# Replacements in a minibinder against a bactofilin family protein

The target was a bactofilin family protein from Phascolarctobacterium faecium.

Target sequence: TMFGKNKKDVVAVSTLPLEEFEFLLGRNSILCGNLQTKGASRIDGHFKGIIVSENDVLIGPNGVIEANIFGENVTVAGNVTGNIVARGTLEILASGVLNGDIKAGSLVVEPGAVLRGNIGGIEGIENPELSQAGVSE

Starting binder sequence: GPPPKRVKVKLTPEMYGYPAQMVVDGSDAYLVLLNKDNNVMIFDSDGRKIAERVMSADEVIEWFRERGIDVDEDAIRDLYSR

A model of the two together, with the target as the first chain:
């Protein structure tokens, strides 16, 4: 038992739901599938499929994403192949590379950011079951 | 070092449906859109169209160079090959 009294209560040092990310994919991790979240997501690893979030999505500088991404504010510091719809702001940081189409309320970029694709003509995320779905979960 | 400057780029419906290439120069950003027949539109970060005419890839590159704006020449040529 027990170093702990109520072992589950003691082991849980913190619950990190709202100040940080609801979903985190670590740098050396690979995930294929459909991600649906209400909270923020951070992807530092390799993700293939579809990401649909009601909140912010952050692609870290080591992230390699092959997905359509739908989110509130989307930040790209890594490599994304796929289409992005940001209901608010799409931010592409200096290390960010985006190959695909975008639709966003606003676009914020840093020097070094790369965007290759069409603006506003996206049908992929509005039809997520098209060719970008990856494997089933 | 200090954080890189961030450039807000306004997107407008006029930009929709065209292949686009972003050009980012230190403190500002531009969107280069290629319409049919090599009619190029160039928008500044405020969403204002600051050029619209028929230009080859080399002419677009020179357009930026004449204004002292660093441009990735391969990226502009790639826009024309899409």
């Amino acid at each position: 038992t027990m170093f702990g009294k109520n072992k589950k209560d003691v082991v849980a040092v913190s619950t990190l739901p709202l100040e940080e990310f609801e979903f985190l994919l670590g740098r050396n991790s690979i995930l294929c599938g459909n991600l649906q979240t209400k909270g923020a997501s951070r992807i530092d690893g390799h993700f293939k499929g579809i990401i649909v979030s009601e909140n912010d999505v952050l692609i870290g500088p080591n992230g390699v994403i092959e997905a359509n991404i739908f989110g509130e504010n989307v930040t790209v510091a890594g490599n994304v192949t796929g289409n992005i719809v940001a209901r608010g702001t799409l931010e592409i940081l200096a290390s960010g590379v985006l190959n695909g189409d975008i639709k966003a309320g606003s676009l914020v970029v840093e020097p070094g950011a790369v965007l290759r694709g069409n603006i506003g003509g996206i049908e992929g995320i509005e039809n997520p079951e098209l060719s970008q779905a990856g494997v089933s979960e | 070092g200090p954080p890189p400057k961030r450039v807000k780029v306004k997107l407008t419906p006029e930009m929709y449906g065209y292949p686009a290439q972003m050009v980012v120069d230190g403190s500002d950003a531009y969107l280069v859109l290629l319409n049919k027949d090599n009619n190029v539109m160039i928008f500044d970060s405020d969403g204002r169209k600051i050029a619209e005419r028929v230009m080859s890839a080399d002419e677009v590159i020179e357009w930026f160079r004449e204004r002292g704006i660093d441009v990735d020449e391969d990226a502009i040529r790639d826009l024309y090959s899409r």

Every structure and outcome described here came from a model's prediction, and none from an experiment.

## Mutant 1: Ala20 to Pro

Ala20, in the binder's second strand, made a backbone hydrogen bond with the target's Gly117 and lay against Ile119. The prediction was that proline strengthened binding greatly, and this mutant became the parent.

Pro20 gave up the hydrogen bond but packed against the target's Leu115 as well as Ile119. The pose shifted, trading several packing contacts and adding a backbone hydrogen bond from the binder's Leu11 to the target's Gly105. The rigid, nonpolar ring probably suited this hydrophobic patch, although the new pose may have mattered as much.

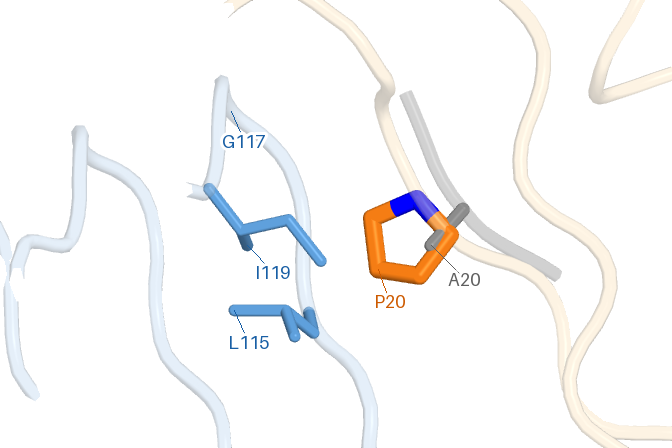
Ala20 to Pro near the target's Leu115, Gly117 and Ile119, with the old binder laid onto the new pose, the old side chain gray, the new one orange and target residues blue. In every panel, a dashed line is a polar contact in that particular model; the text counts only contacts that most of the models share.

## Mutant 2: Pro4 to Thr

Pro4, in the binder's opening loop, rested on the target's Pro111. The binder with threonine was predicted to outbind the parent and took its place.

Thr4 kept that contact. Elsewhere, the binder's Pro19 reached the target's Arg116, while its Arg82 no longer crowded that like charge and its Val24 left Pro111. A more flexible loop may have allowed these adjustments.

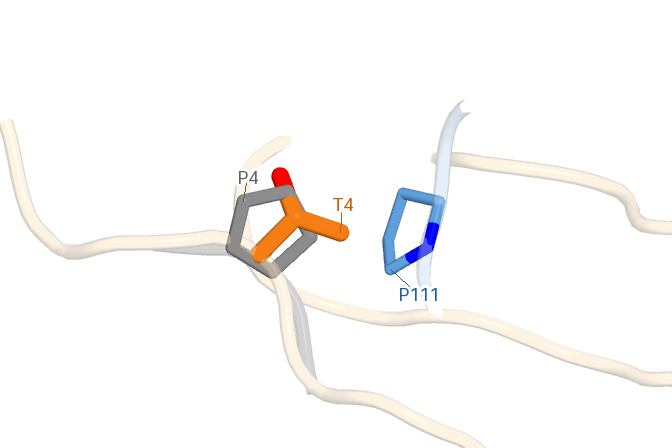
Pro4 to Thr beside the target's Pro111.

## Mutant 3: Tyr16 to Gln

The binder's loop residue Tyr16 lay across the target's Ile119 and Gly120. With glutamine present, the modelled hold on the target loosened, and the parent stayed.

Gln16 only grazed the target's Ile119, Gly121 and Glu123. A narrow, polar side chain presumably could not cover this nonpolar surface as an aromatic ring had.

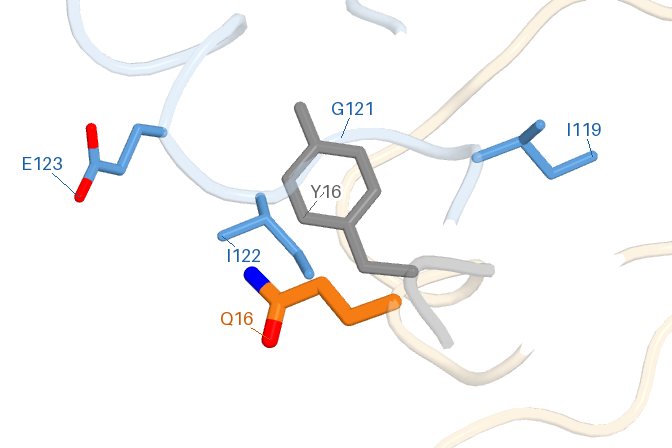
Tyr16 to Gln near the target's Ile119, Gly121, Ile122 and Glu123, with the old binder laid onto the new pose.

## Mutant 4: Arg6 to Pro

Arg6, in the binder's opening loop, formed a salt bridge with the target's Glu91 and leaned on Val108 and Glu110. Checked in silico, proline looked like a downgrade and was dropped.

Pro6 preserved both packing contacts but could not form the salt bridge. The likely cost was the loss of a positive charge beside two target glutamates.

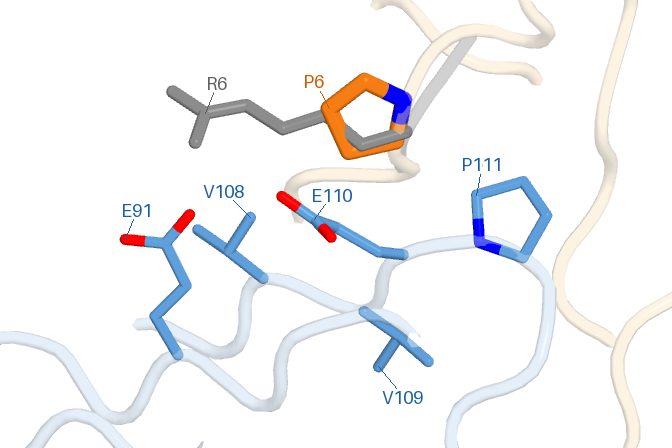
Arg6 to Pro among the target's Glu91, Val108, Glu110 and Pro111.

## Mutant 5: Leu33 to Phe

Leu33, in the binder's third strand, touched the target's Ile119. The model suggested that phenylalanine left binding about unchanged, so the parent was retained.

Phe33 left Ile119 and merely brushed the target's Leu107. The binder's Leu31 gained a contact with the target's Val109, while its Pro19 lost Arg116. These small exchanges may have cancelled out.

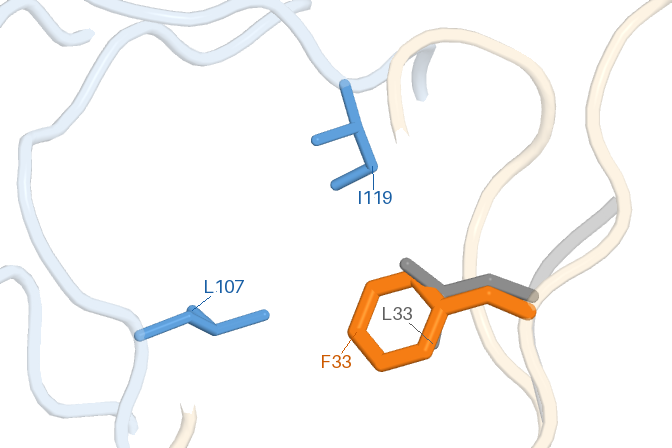
Leu33 to Phe near the target's Leu107 and Ile119.

## Mutant 6: Lys8 to Ala

Lys8, in the binder's first strand, lay against the target's Val108. The binder with alanine was predicted to underperform the parent and was set aside.

Ala8 still touched Val108, so the contacts alone did not explain the decline. A methyl group may cover valine less well than a long side chain, or the charge may have helped.

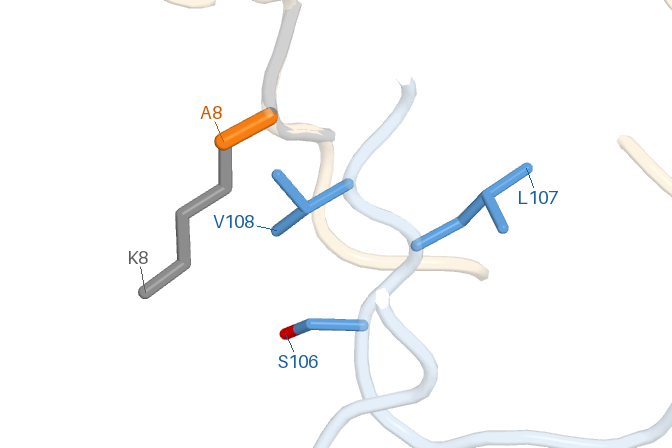
Lys8 to Ala beside the target's Ser106, Leu107 and Val108.

## Mutant 7: Lys10 to Ile

Lys10, also in the binder's first strand, made only glancing contact with the target's Gly105 and Ser106. With isoleucine there, the predicted grip weakened, and lysine stayed.

Ile10 was no more engaged. The binder's Leu11 and Tyr18 gained contacts, but its Pro19 left the target's Arg116 and Gly117. No clear cause emerged, although the branched side chain may have been awkward here.

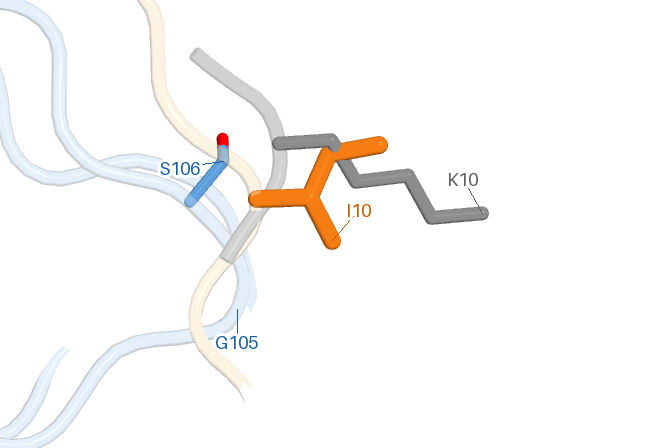
Lys10 to Ile near the target's Gly105 and Ser106.

## Mutant 8: Leu11 to Asn

The binder's loop residue Leu11 nestled among the target's Ala104, Leu107 and Ile119, and its backbone hydrogen-bonded to Gly105. In the computation, asparagine looked like a severe downgrade and was rejected.

The model could no longer place the binder reliably. Asparagine is close to leucine in size but polar, which suggested that Leu11 was a hydrophobic anchor.

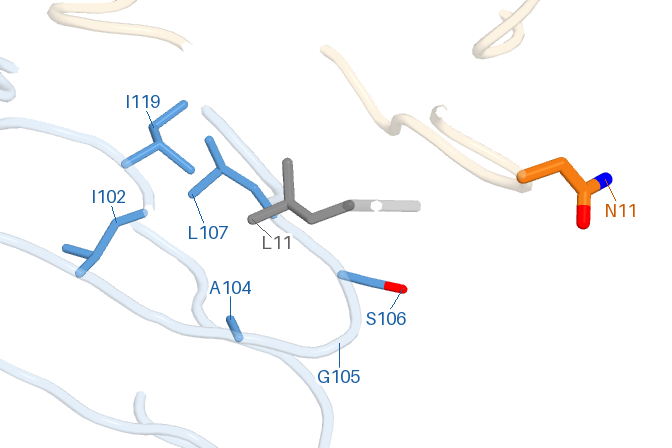
Leu11 to Asn, laid onto the parent's pose, among the target's Ile102, Ala104, Gly105, Leu107 and Ile119.

## Mutant 9: Lys8 to Trp, Leu11 to Tyr and Met22 to Tyr

In the parent, Lys8 touched the target's Val108, and Leu11 sat among Ala104, Leu107 and Ile119. Met22, in the binder's second strand, lay along the target's Val109, Glu110 and Pro111. The three replacements together were expected to weaken binding greatly, and none was kept.

No dependable pose was found. Three large rings may have overfilled the interface, but the blame could not be assigned to any one of them.

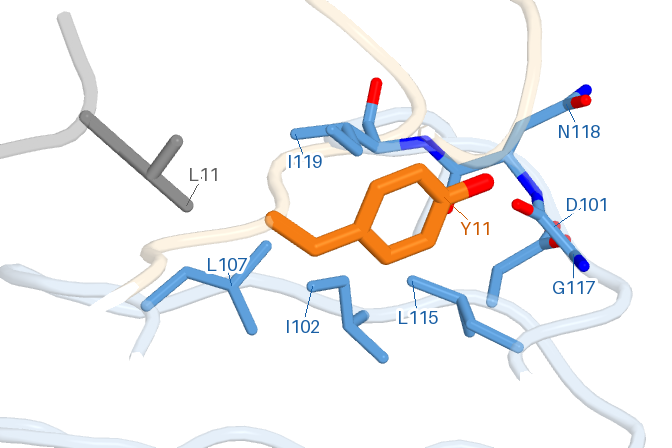
Leu11 to Tyr, with the mutant laid onto the parent's pose, near the target's Ile102, Leu107, Leu115 and Ile119.

## Mutant 10: Lys5 to Tyr

Lys5, in the binder's opening loop, scarcely reached the target's Pro111. The binder with tyrosine fell far short of the parent in predicted binding and was discarded.

Tyr5 did pack against Pro111, and the binder's Arg6 gained a salt bridge with the target's Glu110. However, its Pro19 lost the target's Arg116 and Gly117, and its Met22 lost Glu110. These exchanges did not explain so large a decline, and added contacts proved a poor guide.

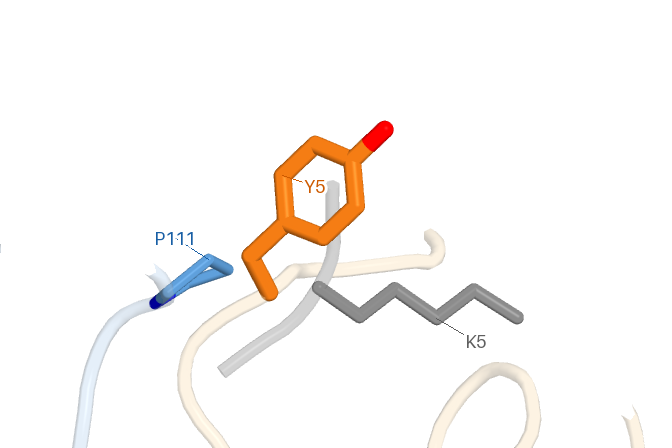
Lys5 to Tyr beside the target's Pro111.

## Mutant 11: Arg6 to Ile, Met22 to Arg and Leu33 to Lys

The binder's Arg6 paired with the target's Glu91 and touched Val108 and Glu110. Its Met22 covered the target's Val109 through Pro111, and its Leu33 met Ile119. With all three replaced, the computed hold loosened sharply, and the parent remained.

The model gave no trustworthy complex. The mutant removed a salt-bridging residue and put charges at two nonpolar positions, and any of these changes could have contributed.

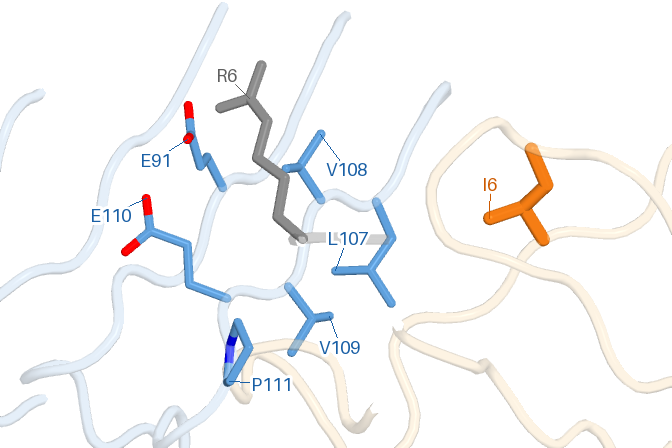
Arg6 to Ile, with the mutant laid onto the parent's pose, near the target's Glu91, Val108, Glu110 and Pro111.

## Mutant 12: Gly17 to Phe

Gly17, in a binder loop, made a backbone hydrogen bond with the target's Ile119. Tested in silico, phenylalanine looked like an upgrade, and this mutant became the parent.

Phe17 kept the bond and added packing against Ile119. The binder's Tyr16 left the target's Ile119 and Gly120, but its Pro13 reached Ile122 and Glu123, and its Met15 formed a backbone hydrogen bond with Gly121. The new ring apparently took over covering Ile119 while the loop engaged more of the target.

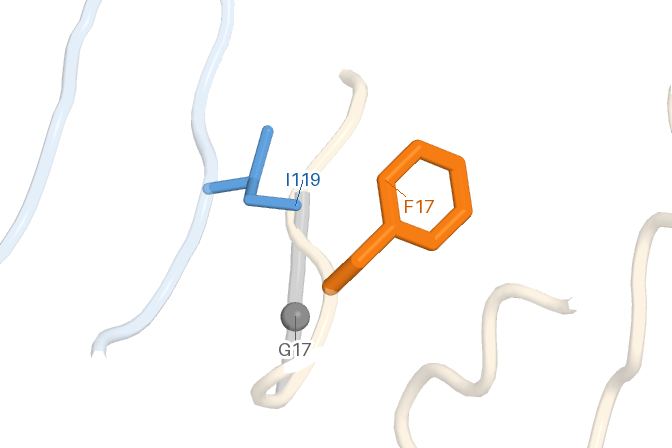
Gly17 to Phe beside the target's Ile119.

## Mutant 13: Lys8 to Arg, Phe17 to Gly and Pro19 to Lys

The binder's Lys8 touched the target's Val108, and its Phe17 both packed against and hydrogen-bonded to Ile119. Pro19, in the binder's second strand, rested on the target's Arg116 and Gly117. The combination was predicted to strengthen binding and was carried forward, returning position 17 to glycine.

Arg8 still met Val108, Gly17 kept the backbone bond, and Lys19 only skimmed the target's Gly117 and Asn118. The loop contacts gained with Phe17 disappeared, but the binder's Tyr16 returned to Ile119 and Gly120, and its Tyr18 added a backbone hydrogen bond with Ile119. Better backbone pairing may have helped, although no single replacement could be credited.

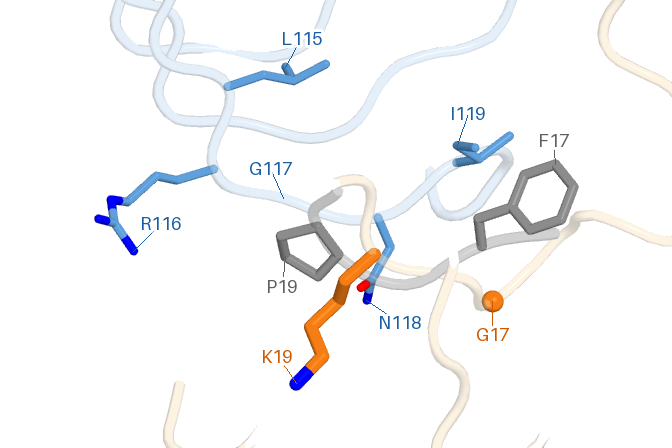
Pro19 to Lys and Phe17 to Gly along the target's Leu115 through Ile119.

## Mutant 14: Val7 to Arg

Val7, in the binder's first strand, paired through its backbone with the target's Val109. The binder with arginine was predicted to bind far more weakly than the parent and was not kept.

Arg7 lost that hydrogen bond and made only faint contact with the target's Leu107 through Val109. Nearby, the binder's Arg6 lost Glu91 and Val108, and its Thr4 lost Pro111. The much larger side chain probably disturbed the strand's seating.

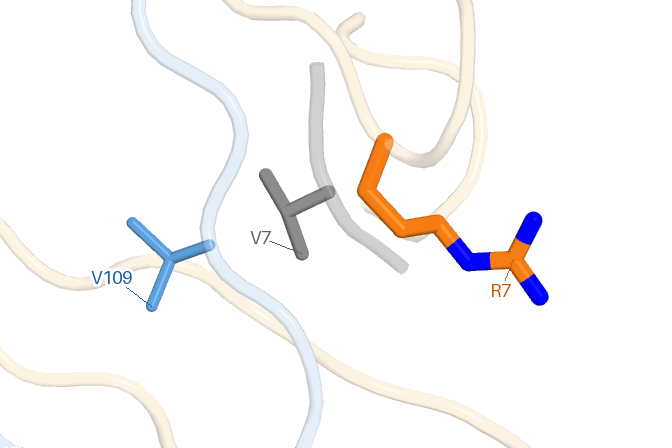
Val7 to Arg beside the target's Val109.

## Mutant 15: Lys10 to Ala

The binder's Lys10 still only skirted the target's Gly105 and Ser106. With alanine present, the modelled grip held about steady, and the parent stayed.

Ala10 was equally peripheral. Lysine's charge therefore seemed dispensable, which suggested that the earlier decline with isoleucine came from what that residue introduced, although the parents differed.

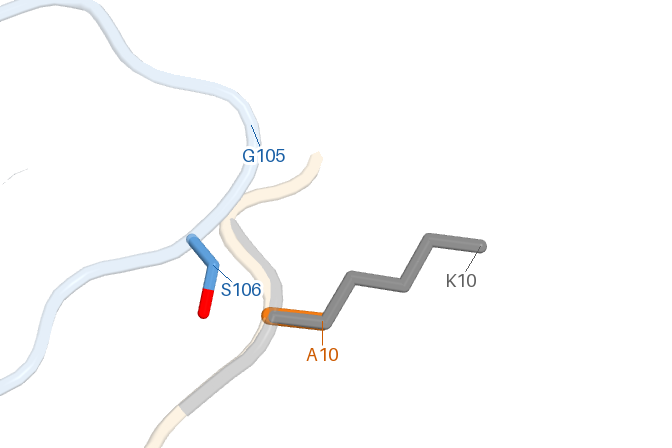
Lys10 to Ala near the target's Gly105 and Ser106.

## Mutant 16: Val7 to Phe

The binder's Val7 again provided its backbone hydrogen bond to the target's Val109. In the model, phenylalanine looked like a major downgrade and was rejected.

Phe7 kept the bond, and the only contact lost was between the binder's Thr4 and the target's Pro111, which hardly explained the decline. Since both a charged and an aromatic replacement fared badly, valine's compact, strand-favoring shape was probably what mattered.

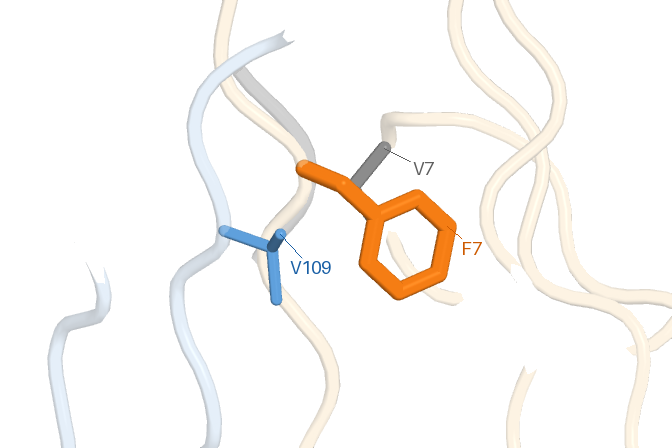
Val7 to Phe beside the target's Val109.

## The best design and what the target favored

The best design was mutant 13, which carried Pro4 to Thr, Lys8 to Arg, Pro19 to Lys and Ala20 to Pro. It was predicted to bind far better than the starting binder, with a confidently modelled interface.

Final binder sequence: GPPTKRVRVKLTPEMYGYKPQMVVDGSDAYLVLLNKDNNVMIFDSDGRKIAERVMSADEVIEWFRERGIDVDEDAIRDLYSR

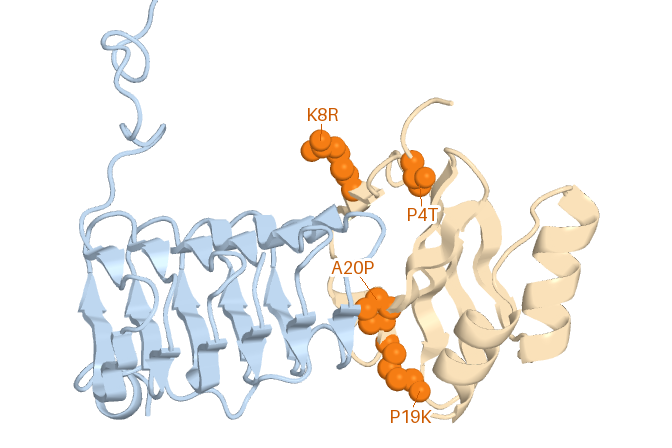
The whole final complex, with the target pale blue, the binder pale orange and the side chains that differ from the start as orange spheres.

The predictions favored a binder that paired its backbone with two stretches of the target. The binder's Val7, Val9 and Leu11 bonded to the target's Val109, Leu107 and Gly105, while its Gly17 and Tyr18 bonded to Ile119. Nonpolar side chains completed the fit: leucine at 11 among the target's Ala104, Leu107 and Ile119, proline at 20 on Leu115, and an aromatic ring at 16 or 17 over Ile119. The binder's Met22 covered the target's Val109 through Pro111 but was never replaced alone.

Around this core, the predictions favored arginine at binder position 6 facing the target's Glu91 and Glu110, a long basic side chain at 8 over Val108, and threonine over proline at 4. The binder's Asp78 also formed a salt bridge with the target's Arg116, with its Arg82 again close to that like charge, but neither position was varied. Position 10 tolerated alanine, and position 33 tolerated phenylalanine.

The predictions argued against large side chains at binder position 7, asparagine at 11, glutamine at 16, tyrosine at 5, proline at 6, alanine at 8 and isoleucine at 10. They also disfavored putting several bulky or charged residues into the nonpolar core at once.